# Redesigning a nanobody against a clostridial anti-sigma F factor antagonist

The target is an anti-sigma F factor antagonist from Clostridia, a member of a family that regulates sporulation.

Target sequence: MAYGEKYLPVNLFGGVFILQVFFSQEGPVLIARIKGEVDLSTAERLRQELEASLDHARAHLLYLDLEGVSFMDSSGLGVILGRYRRLSQKGGKVVICRPQPQVRRLLDLSGLSKIIDIVGEEPEEYLQKGGRG

Starting nanobody: QVQLQESGGGLVQAGGSLRLSCAASGTLSGVLAMGWYRQAPGKEREFVATIDRDGYTNYADSVKGRFTISRDNAKNTVYLQMNSLKPEDTAVYYCAVYRSTGGFPDYWGQGTQVTVSS

Predicted complex (target, then binder):
Amino acid sequence: MAYGEKYLPVNLFGGVFILQVFFSQEGPVLIARIKGEVDLSTAERLRQELEASLDHARAHLLYLDLEGVSFMDSSGLGVILGRYRRLSQKGGKVVICRPQPQVRRLLDLSGLSKIIDIVGEEPEEYLQKGGRG
Amino acid sequence: QVQLQESGGGLVQAGGSLRLSCAASGTLSGVLAMGWYRQAPGKEREFVATIDRDGYTNYADSVKGRFTISRDNAKNTVYLQMNSLKPEDTAVYYCAVYRSTGGFPDYWGQGTQVTVSS
Repeated sequence: MAYGEKYLPVNLFGGVFILQVFFSQEGPVLIARIKGEVDLSTAERLRQELEASLDHARAHLLYLDLEGVSFMDSSGLGVILGRYRRLSQKGGKVVICRPQPQVRRLLDLSGLSKIIDIVGEEPEEYLQKGGRG
Repeated sequence: QVQLQESGGGLVQAGGSLRLSCAASGTLSGVLAMGWYRQAPGKEREFVATIDRDGYTNYADSVKGRFTISRDNAKNTVYLQMNSLKPEDTAVYYCAVYRSTGGFPDYWGQGTQVTVSS
């Protein structure tokens, strides 16, 4: 699997893309941009794509850009929690960027917002935050 | 806090080589990777290379095959061996550290100038 700004479409109903994930990498940071709905029908594919990309990139830091995620349920929370556990075991970190209000509310209610940083910046802007001193 | 001191910059002819060093000191717990960025006049700072705590390296496409990052854990020092230098490699080179607390490169050196003449 080649990484960078790539489209990995999931086609469940004859040409309609339900979930898309786009990857890019800078150093130890893997950026995943997710578009669509994350529910029981898509969550396992998302998990597999994230795992494969983390393995290939050997990334210590995962930025999940949720700006394009219109809906998420508990299966999506499980995917996020799993990546949090994986990276935390190796001293890494997950950062959630730009969740829509309904997804942010779910993250807050689940308690994930207490263990995972949620930021309003787009991933590249957040990555440059430390360089401004 | 982390302090970074770069050295090894200078003037070199095109096709030549140069080796940069970055010594890290201070509180180094939680460091995930160290690396190099560069900034040419009038341009944005760009990623060059990183080496993580497991020794895995990552390079910008523009330098692959010409630059090699390495480290000496005993000295908390990373090195950037720059071969086959080109005038477009002219820039200030900055050492940077990625830590788990911020999830972004949050400590930077003061920079060292590399100038490649044609």

The site spans target residues E26 to V29, R58 to Y63, K90 to K93, and the tail from Y126 onward. Numbering is sequential along each chain, with no antibody scheme. Every structure here is modelled, and every verdict on binding is a prediction drawn from those models, not a measurement.

Each variant is built on the best design so far, the incumbent, which is initially the starting nanobody. Substitutions always belong to the binder.

1. The first variant is L32→R/Y98→F. In CDR1, L32 rests against target H60 and L61, while Y98 in CDR3 lies on target P28 and V29. The pair leaves the nanobody a far weaker predicted binder, with no reliable pose. Burying arginine's charge beside a leucine may be costly, but the loss of the tyrosine hydroxyl could also matter.

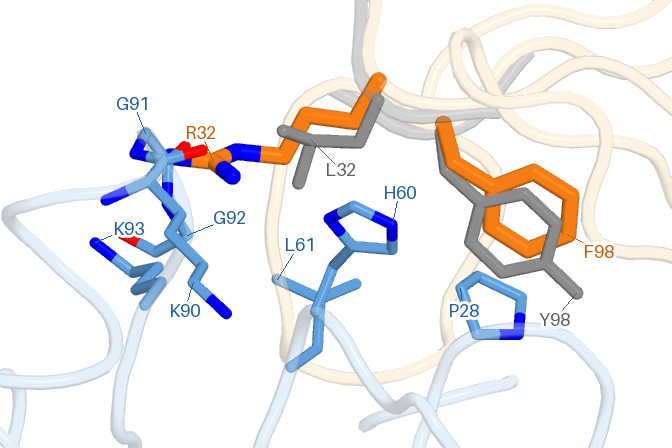
L32→R/Y98→F, overlaid on the earlier pose near target P28, H60 and L61, with old side chains gray, new ones orange and target residues blue. Throughout, dashed lines are the polar contacts of just the one model drawn; some don't hold up in repeat predictions, and the text doesn't count them.

2. Four changes are made to CDR3: Y98→L/S100→A/T101→E/G103→P. Y98 covers target P28 and V29, S100 grazes target G91 and K93, and the backbones of T101 and G103 hydrogen-bond to target K93 and Y63, respectively. The predicted outcome is a steep decline, and the model cannot place the binder confidently. Proline is a plausible culprit, since it lacks an amide hydrogen and restricts a backbone that glycine leaves flexible.

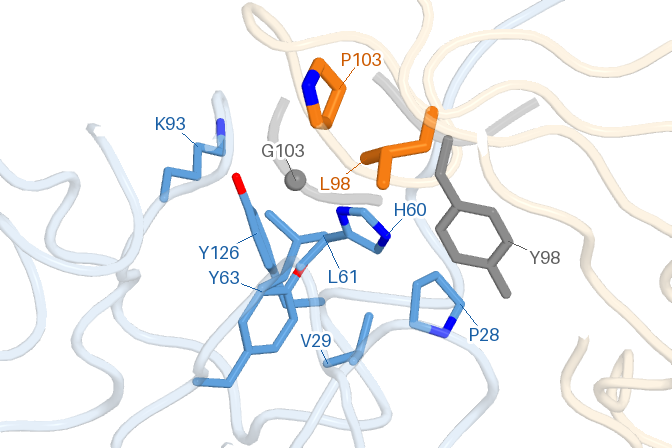
Y98→L and G103→P near target P28, V29 and Y63.

3. Next comes Y56→V/N58→Y/G102→T/F104→Y. In CDR2, Y56 touches target R58 and N58 touches target G27. In CDR3, G102 makes a backbone hydrogen bond to target Y126, and F104 lies along target Y126, L127, K129 and G130. Versus the incumbent, this variant is predicted to bind better, and it takes over. All four positions keep their contacts, and Y58 also reaches target Q25 and E26, although binder L32 slips off target H60. The broader surface covered by the new ring may explain the gain, but no substitution is tested alone.

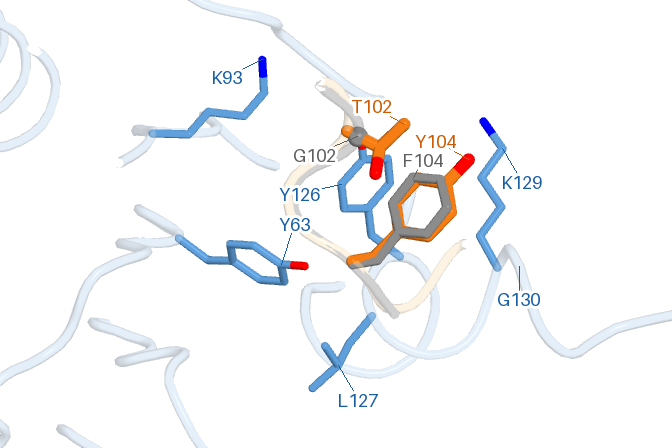
F104→Y and G102→T near target Y63, Y126 and L127.

4. The variant Y98→S/T101→G/P105→T alters CDR3, where Y98 meets target P28 and V29, T101 bonds through its backbone to target K93, and P105 sits on target L127. It leaves a much weaker predicted binder that has no dependable pose. Serine and threonine offer less nonpolar surface to these greasy partners, and glycine may loosen the loop.

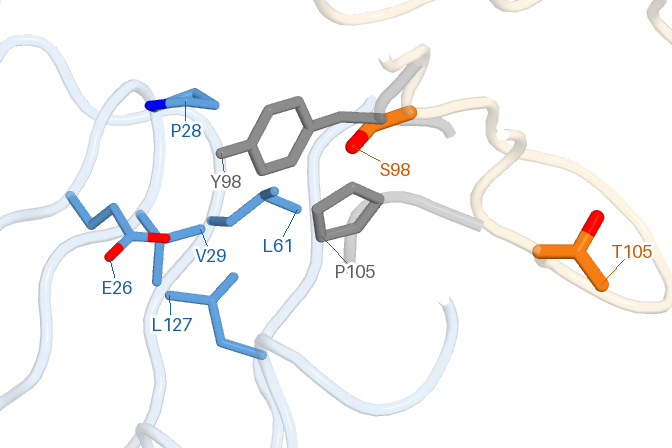
Y98→S and P105→T, overlaid on the earlier pose near target P28, V29 and L127.

5. Another set of changes is made: V56→Y/Y98→S/S100→T. V56 contacts target R58, Y98 contacts target P28 and V29, and S100 only brushes target G91 and K93. The computed outcome is a large decline, with no convincing complex. Tyrosine at 56 was accommodated in the starting design, so suspicion falls mainly on S98, which is probably too small and polar to cover P28.

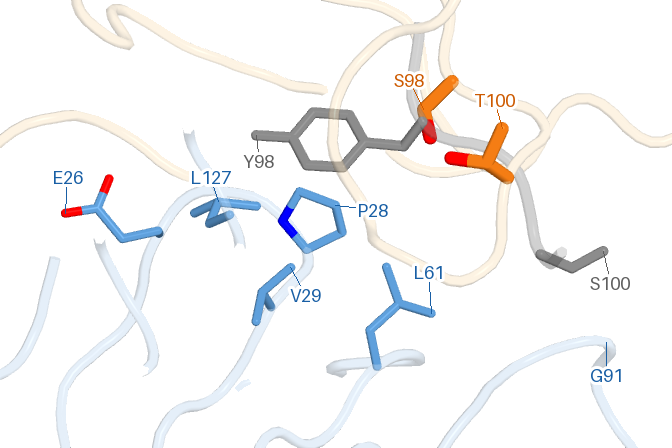
Y98→S and S100→T near target P28, V29 and G91.

6. The pair T57→L/D106→T lies at the margin: T57 in CDR2 has no lasting target contact, and D106 in CDR3 just grazes target G130. Versus the incumbent, it is predicted to bind worse. Neither new residue engages the target steadily, and binder P105 loses its packing on target L127. A shift in CDR3 may be involved, but the contacts do not show which substitution is responsible.

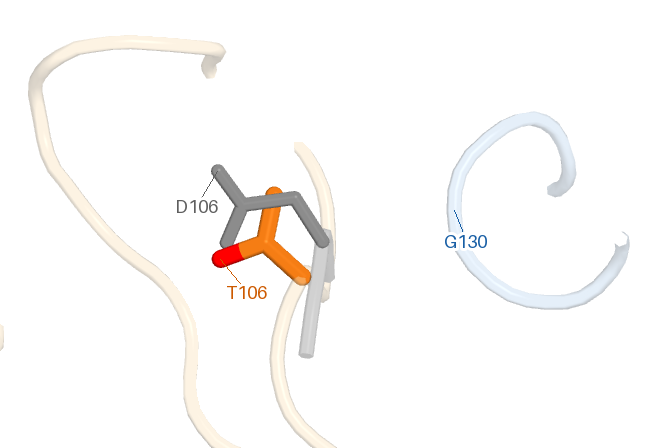
D106→T near target G130.

7. In A33→I/Y58→F/G103→V/Y104→M, the outgoing A33 touches target P28 and Y58 spans target Q25 to G27. G103 bonds through its backbone to target Y63, and Y104 lines the target's tail. The set leaves the nanobody a far poorer predicted binder, without a trustworthy pose. Branched side chains at 33 and 103 may crowd places where small residues fit, and methionine gives up the flat ring at 104.

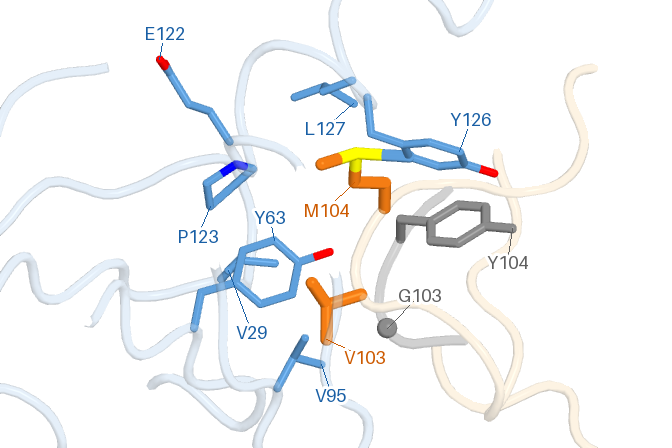
Y104→M and G103→V near target Y63, Y126 and L127.

8. CDR2 and CDR3 change together in R53→Y/D54→G/P105→Y. R53 packs against target H60 and hydrogen-bonds to the backbone of target K90, D54 skims H60, and P105 rests on target L127. The predicted outcome is a decline. Y105 keeps the L127 contact and adds a backbone hydrogen bond to it, while framework Y37 and W108 reach target Q128. However, positions 53 and 54 disengage, and binder L32, D52 and Y98 lose packing on target L61, H60 and P28, respectively. These losses apparently outweigh the gains at the tail.

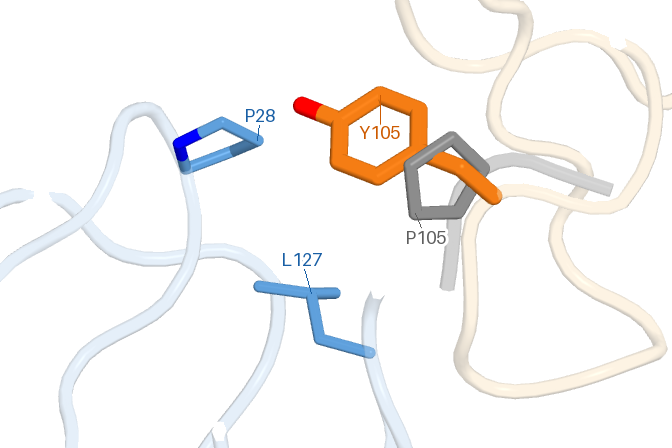
P105→Y near target P28 and L127.

9. The substitutions D52→E/Y58→K both fall in CDR2, where D52 hydrogen-bonds to and packs against target H60, and Y58 covers target Q25 to G27. Versus the incumbent, the variant is predicted to bind far worse, and its placement is uncertain. Glutamate keeps the charge but may overshoot the histidine, while lysine cannot reproduce a ring's flat contact.

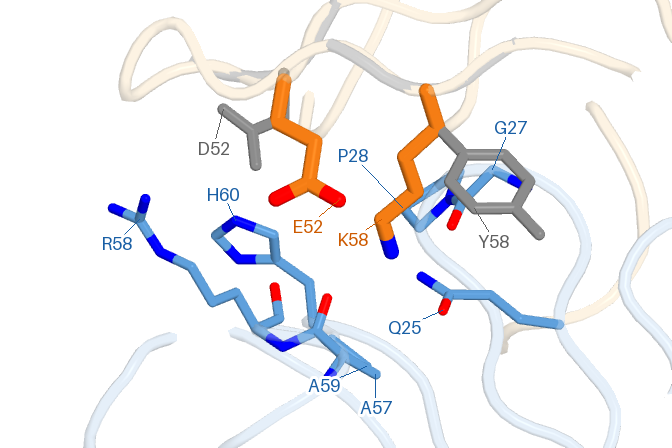
D52→E/Y58→K, overlaid on the earlier pose near target Q25, G27 and H60.

10. With A33→R/Y104→K, positive charges replace the alanine on target P28 and the tyrosine along target Y126, L127, K129 and G130. This leaves a far weaker predicted binder, with no credible docking. Arginine may not fit the space alanine occupies, and lysine brings like charge toward target K129. Either could suffice.

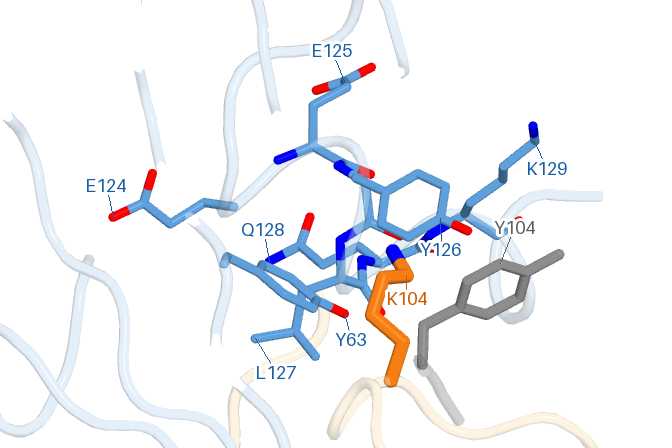
Y104→K, overlaid on the earlier pose near target Y126, L127 and K129.

11. Two changes are made around target P28: T50→D/Y98→I. T50 in CDR2 packs against target G27 and P28, and Y98 against P28 and V29. The expected outcome is a sharp decline, and no pose is well supported. Aspartate would put a charge in a sheltered spot close to target E26. Isoleucine remains nonpolar, though its branching near the backbone may fit poorly.

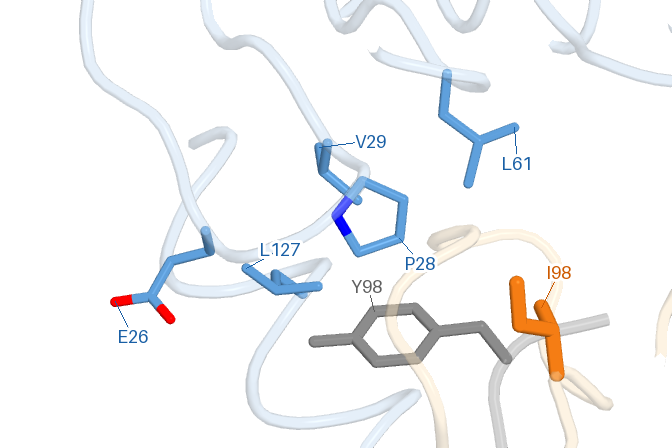
Y98→I near target P28, V29 and L61.

12. The variant Y58→K/Y98→R/D106→A replaces the rings on target Q25 to G27 and on target P28 and V29, along with the aspartate that brushes target G130. Versus the incumbent, predicted binding is much worse, and the model settles on no clear arrangement. Charged, flexible side chains probably make poor covers for this glycine- and proline-containing turn.

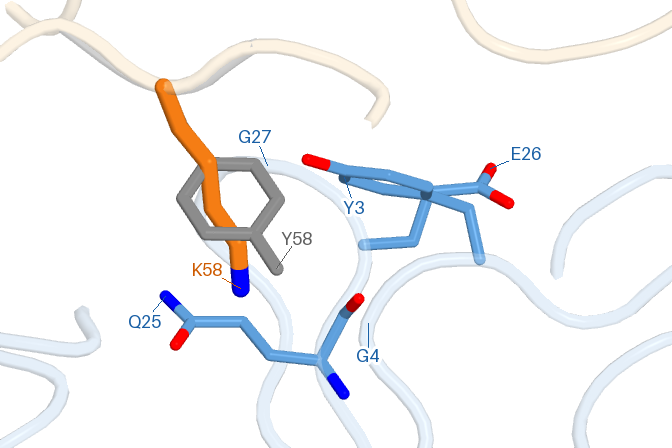
Y58→K, overlaid on the earlier pose near target Q25, E26 and G27.

13. In T50→S/T101→S/P105→V, the old T50 lies against target G27 and P28, T101 bonds through its backbone to target K93, and P105 contacts target L127. The set leaves the nanobody a stronger predicted binder and becomes the incumbent. S50 now touches only lightly, and S101 keeps the K93 bond. V105 packs against L127 and forms backbone-to-backbone hydrogen bonds with target L127 and G130. Framework Y37 and R45 engage target Q128, binder Y98 trades target V29 for L127, and T102 loses its bond to target Y126. Replacing proline frees a backbone NH, which plausibly helps CDR3 pair with the tail. Y105 also bonded to L127 in variant 8, so that bond alone does not guarantee a gain.

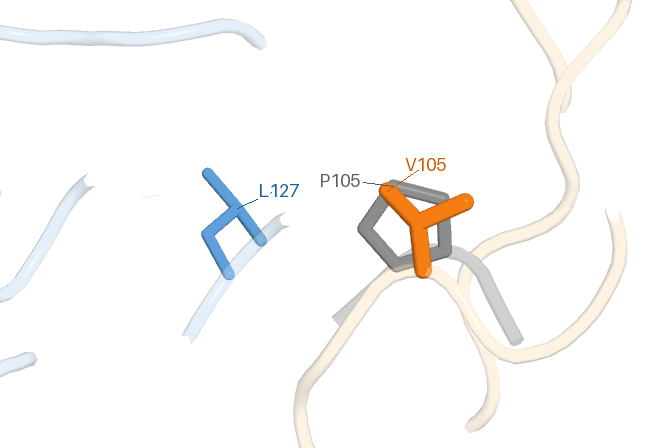
P105→V near target L127.

14. CDR3 is changed by Y98→S/Y104→F/V105→T/D106→T. Y98 now bridges target P28 and L127, Y104 lines the tail, V105 pairs with target L127 and G130, and D106 skims G130. The predicted outcome is a large decline, with no secure pose. F104 and T106 have each appeared in docked designs, which points toward the polar S98 and T105, also combined in variant 4.

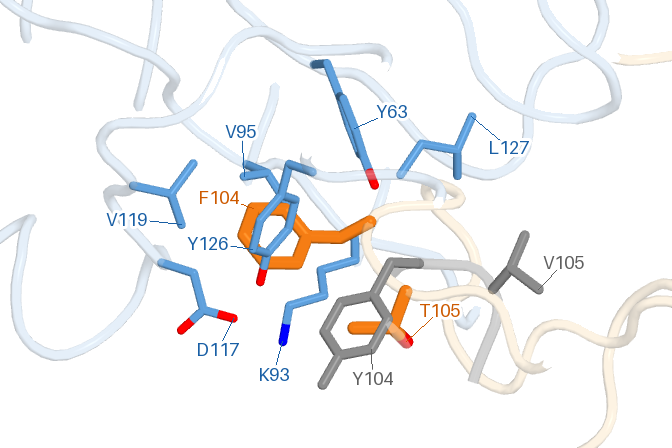
Y104→F and V105→T, overlaid on the earlier pose near target Y63, Y126 and L127.

15. The set S50→T/S101→Y/Y104→F alters a light contact with target G27 and P28, the residue whose backbone bonds to target K93, and the ring on the tail. Versus the incumbent, it is predicted to bind far worse, and the binder cannot be placed reliably. Since T50 and F104 restore starting residues, the likeliest cause is Y101, whose bulk may keep the backbone away from K93.

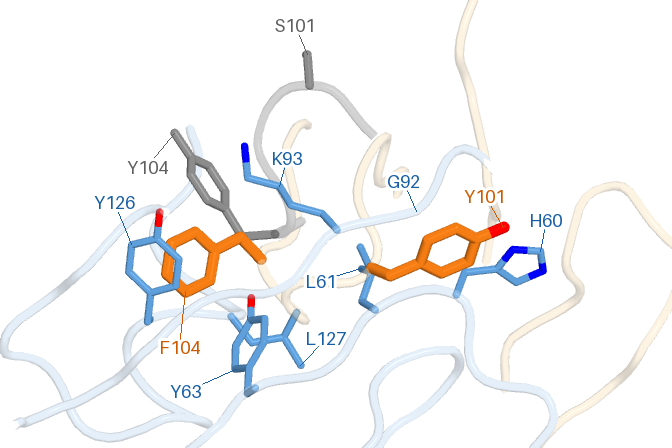
Y104→F and S101→Y, overlaid on the earlier pose near target Y63, K93 and Y126.

16. The pair Y98→L/D106→T replaces the tyrosine on target P28 and L127 and the aspartate at the edge of target G130. It leaves a stronger predicted binder, which becomes the incumbent. L98 packs against target P28 and L61, while T106 still only grazes G130. Binder R45 loses its bond to target Q128, and Y58 leaves target Q25. Leucine may suit this nonpolar patch well, though its effect is not isolated. Both substitutions appeared in poorer variants (2 and 6), so their value evidently depends on the residues around them.

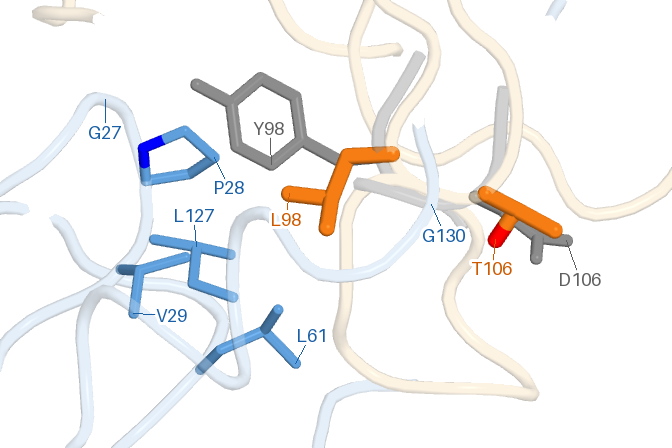
Y98→L/D106→T near target P28, L61 and G130.

Variant 16 is the best design overall, with a confidently modelled interface and far better predicted binding than the start. It carries T50→S/Y56→V/N58→Y/Y98→L/T101→S/G102→T/F104→Y/P105→V/D106→T.

Final nanobody: QVQLQESGGGLVQAGGSLRLSCAASGTLSGVLAMGWYRQAPGKEREFVASIDRDGVTYYADSVKGRFTISRDNAKNTVYLQMNSLKPEDTAVYYCAVLRSSTGYVTYWGQGTQVTVSS

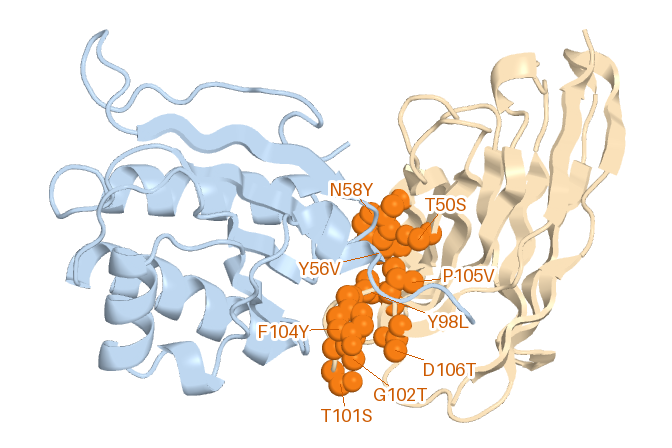
The final complex, with the target pale blue, the binder pale orange and side chains that differ from the start as orange spheres.

What does this target want from a binder? Because substitutions came in groups, each preference is an inference. Over target G27, P28 and L61, the predictions favor uncharged packing: leucine at binder 32 and 98, small residues at 33 and 50, and tyrosine at 58, which in the final model also hydrogen-bonds to the backbone of target R58. They favor keeping binder D52 on target H60, R53 on the backbone of target K90, and framework Y37 and F47 against target E26.

In CDR3, the predictions favor a small residue at 101 and glycine at 103, whose backbones bond to target K93 and Y63. The target's tail is best served by an aromatic ring at binder 104, valine at 105 with its backbone free to pair, and framework W108. The predictions disfavor new charges around the P28 patch or at 104, serine at 98, bulk at 33, 101 or 103, and gains at the tail that sacrifice the contacts around target H60.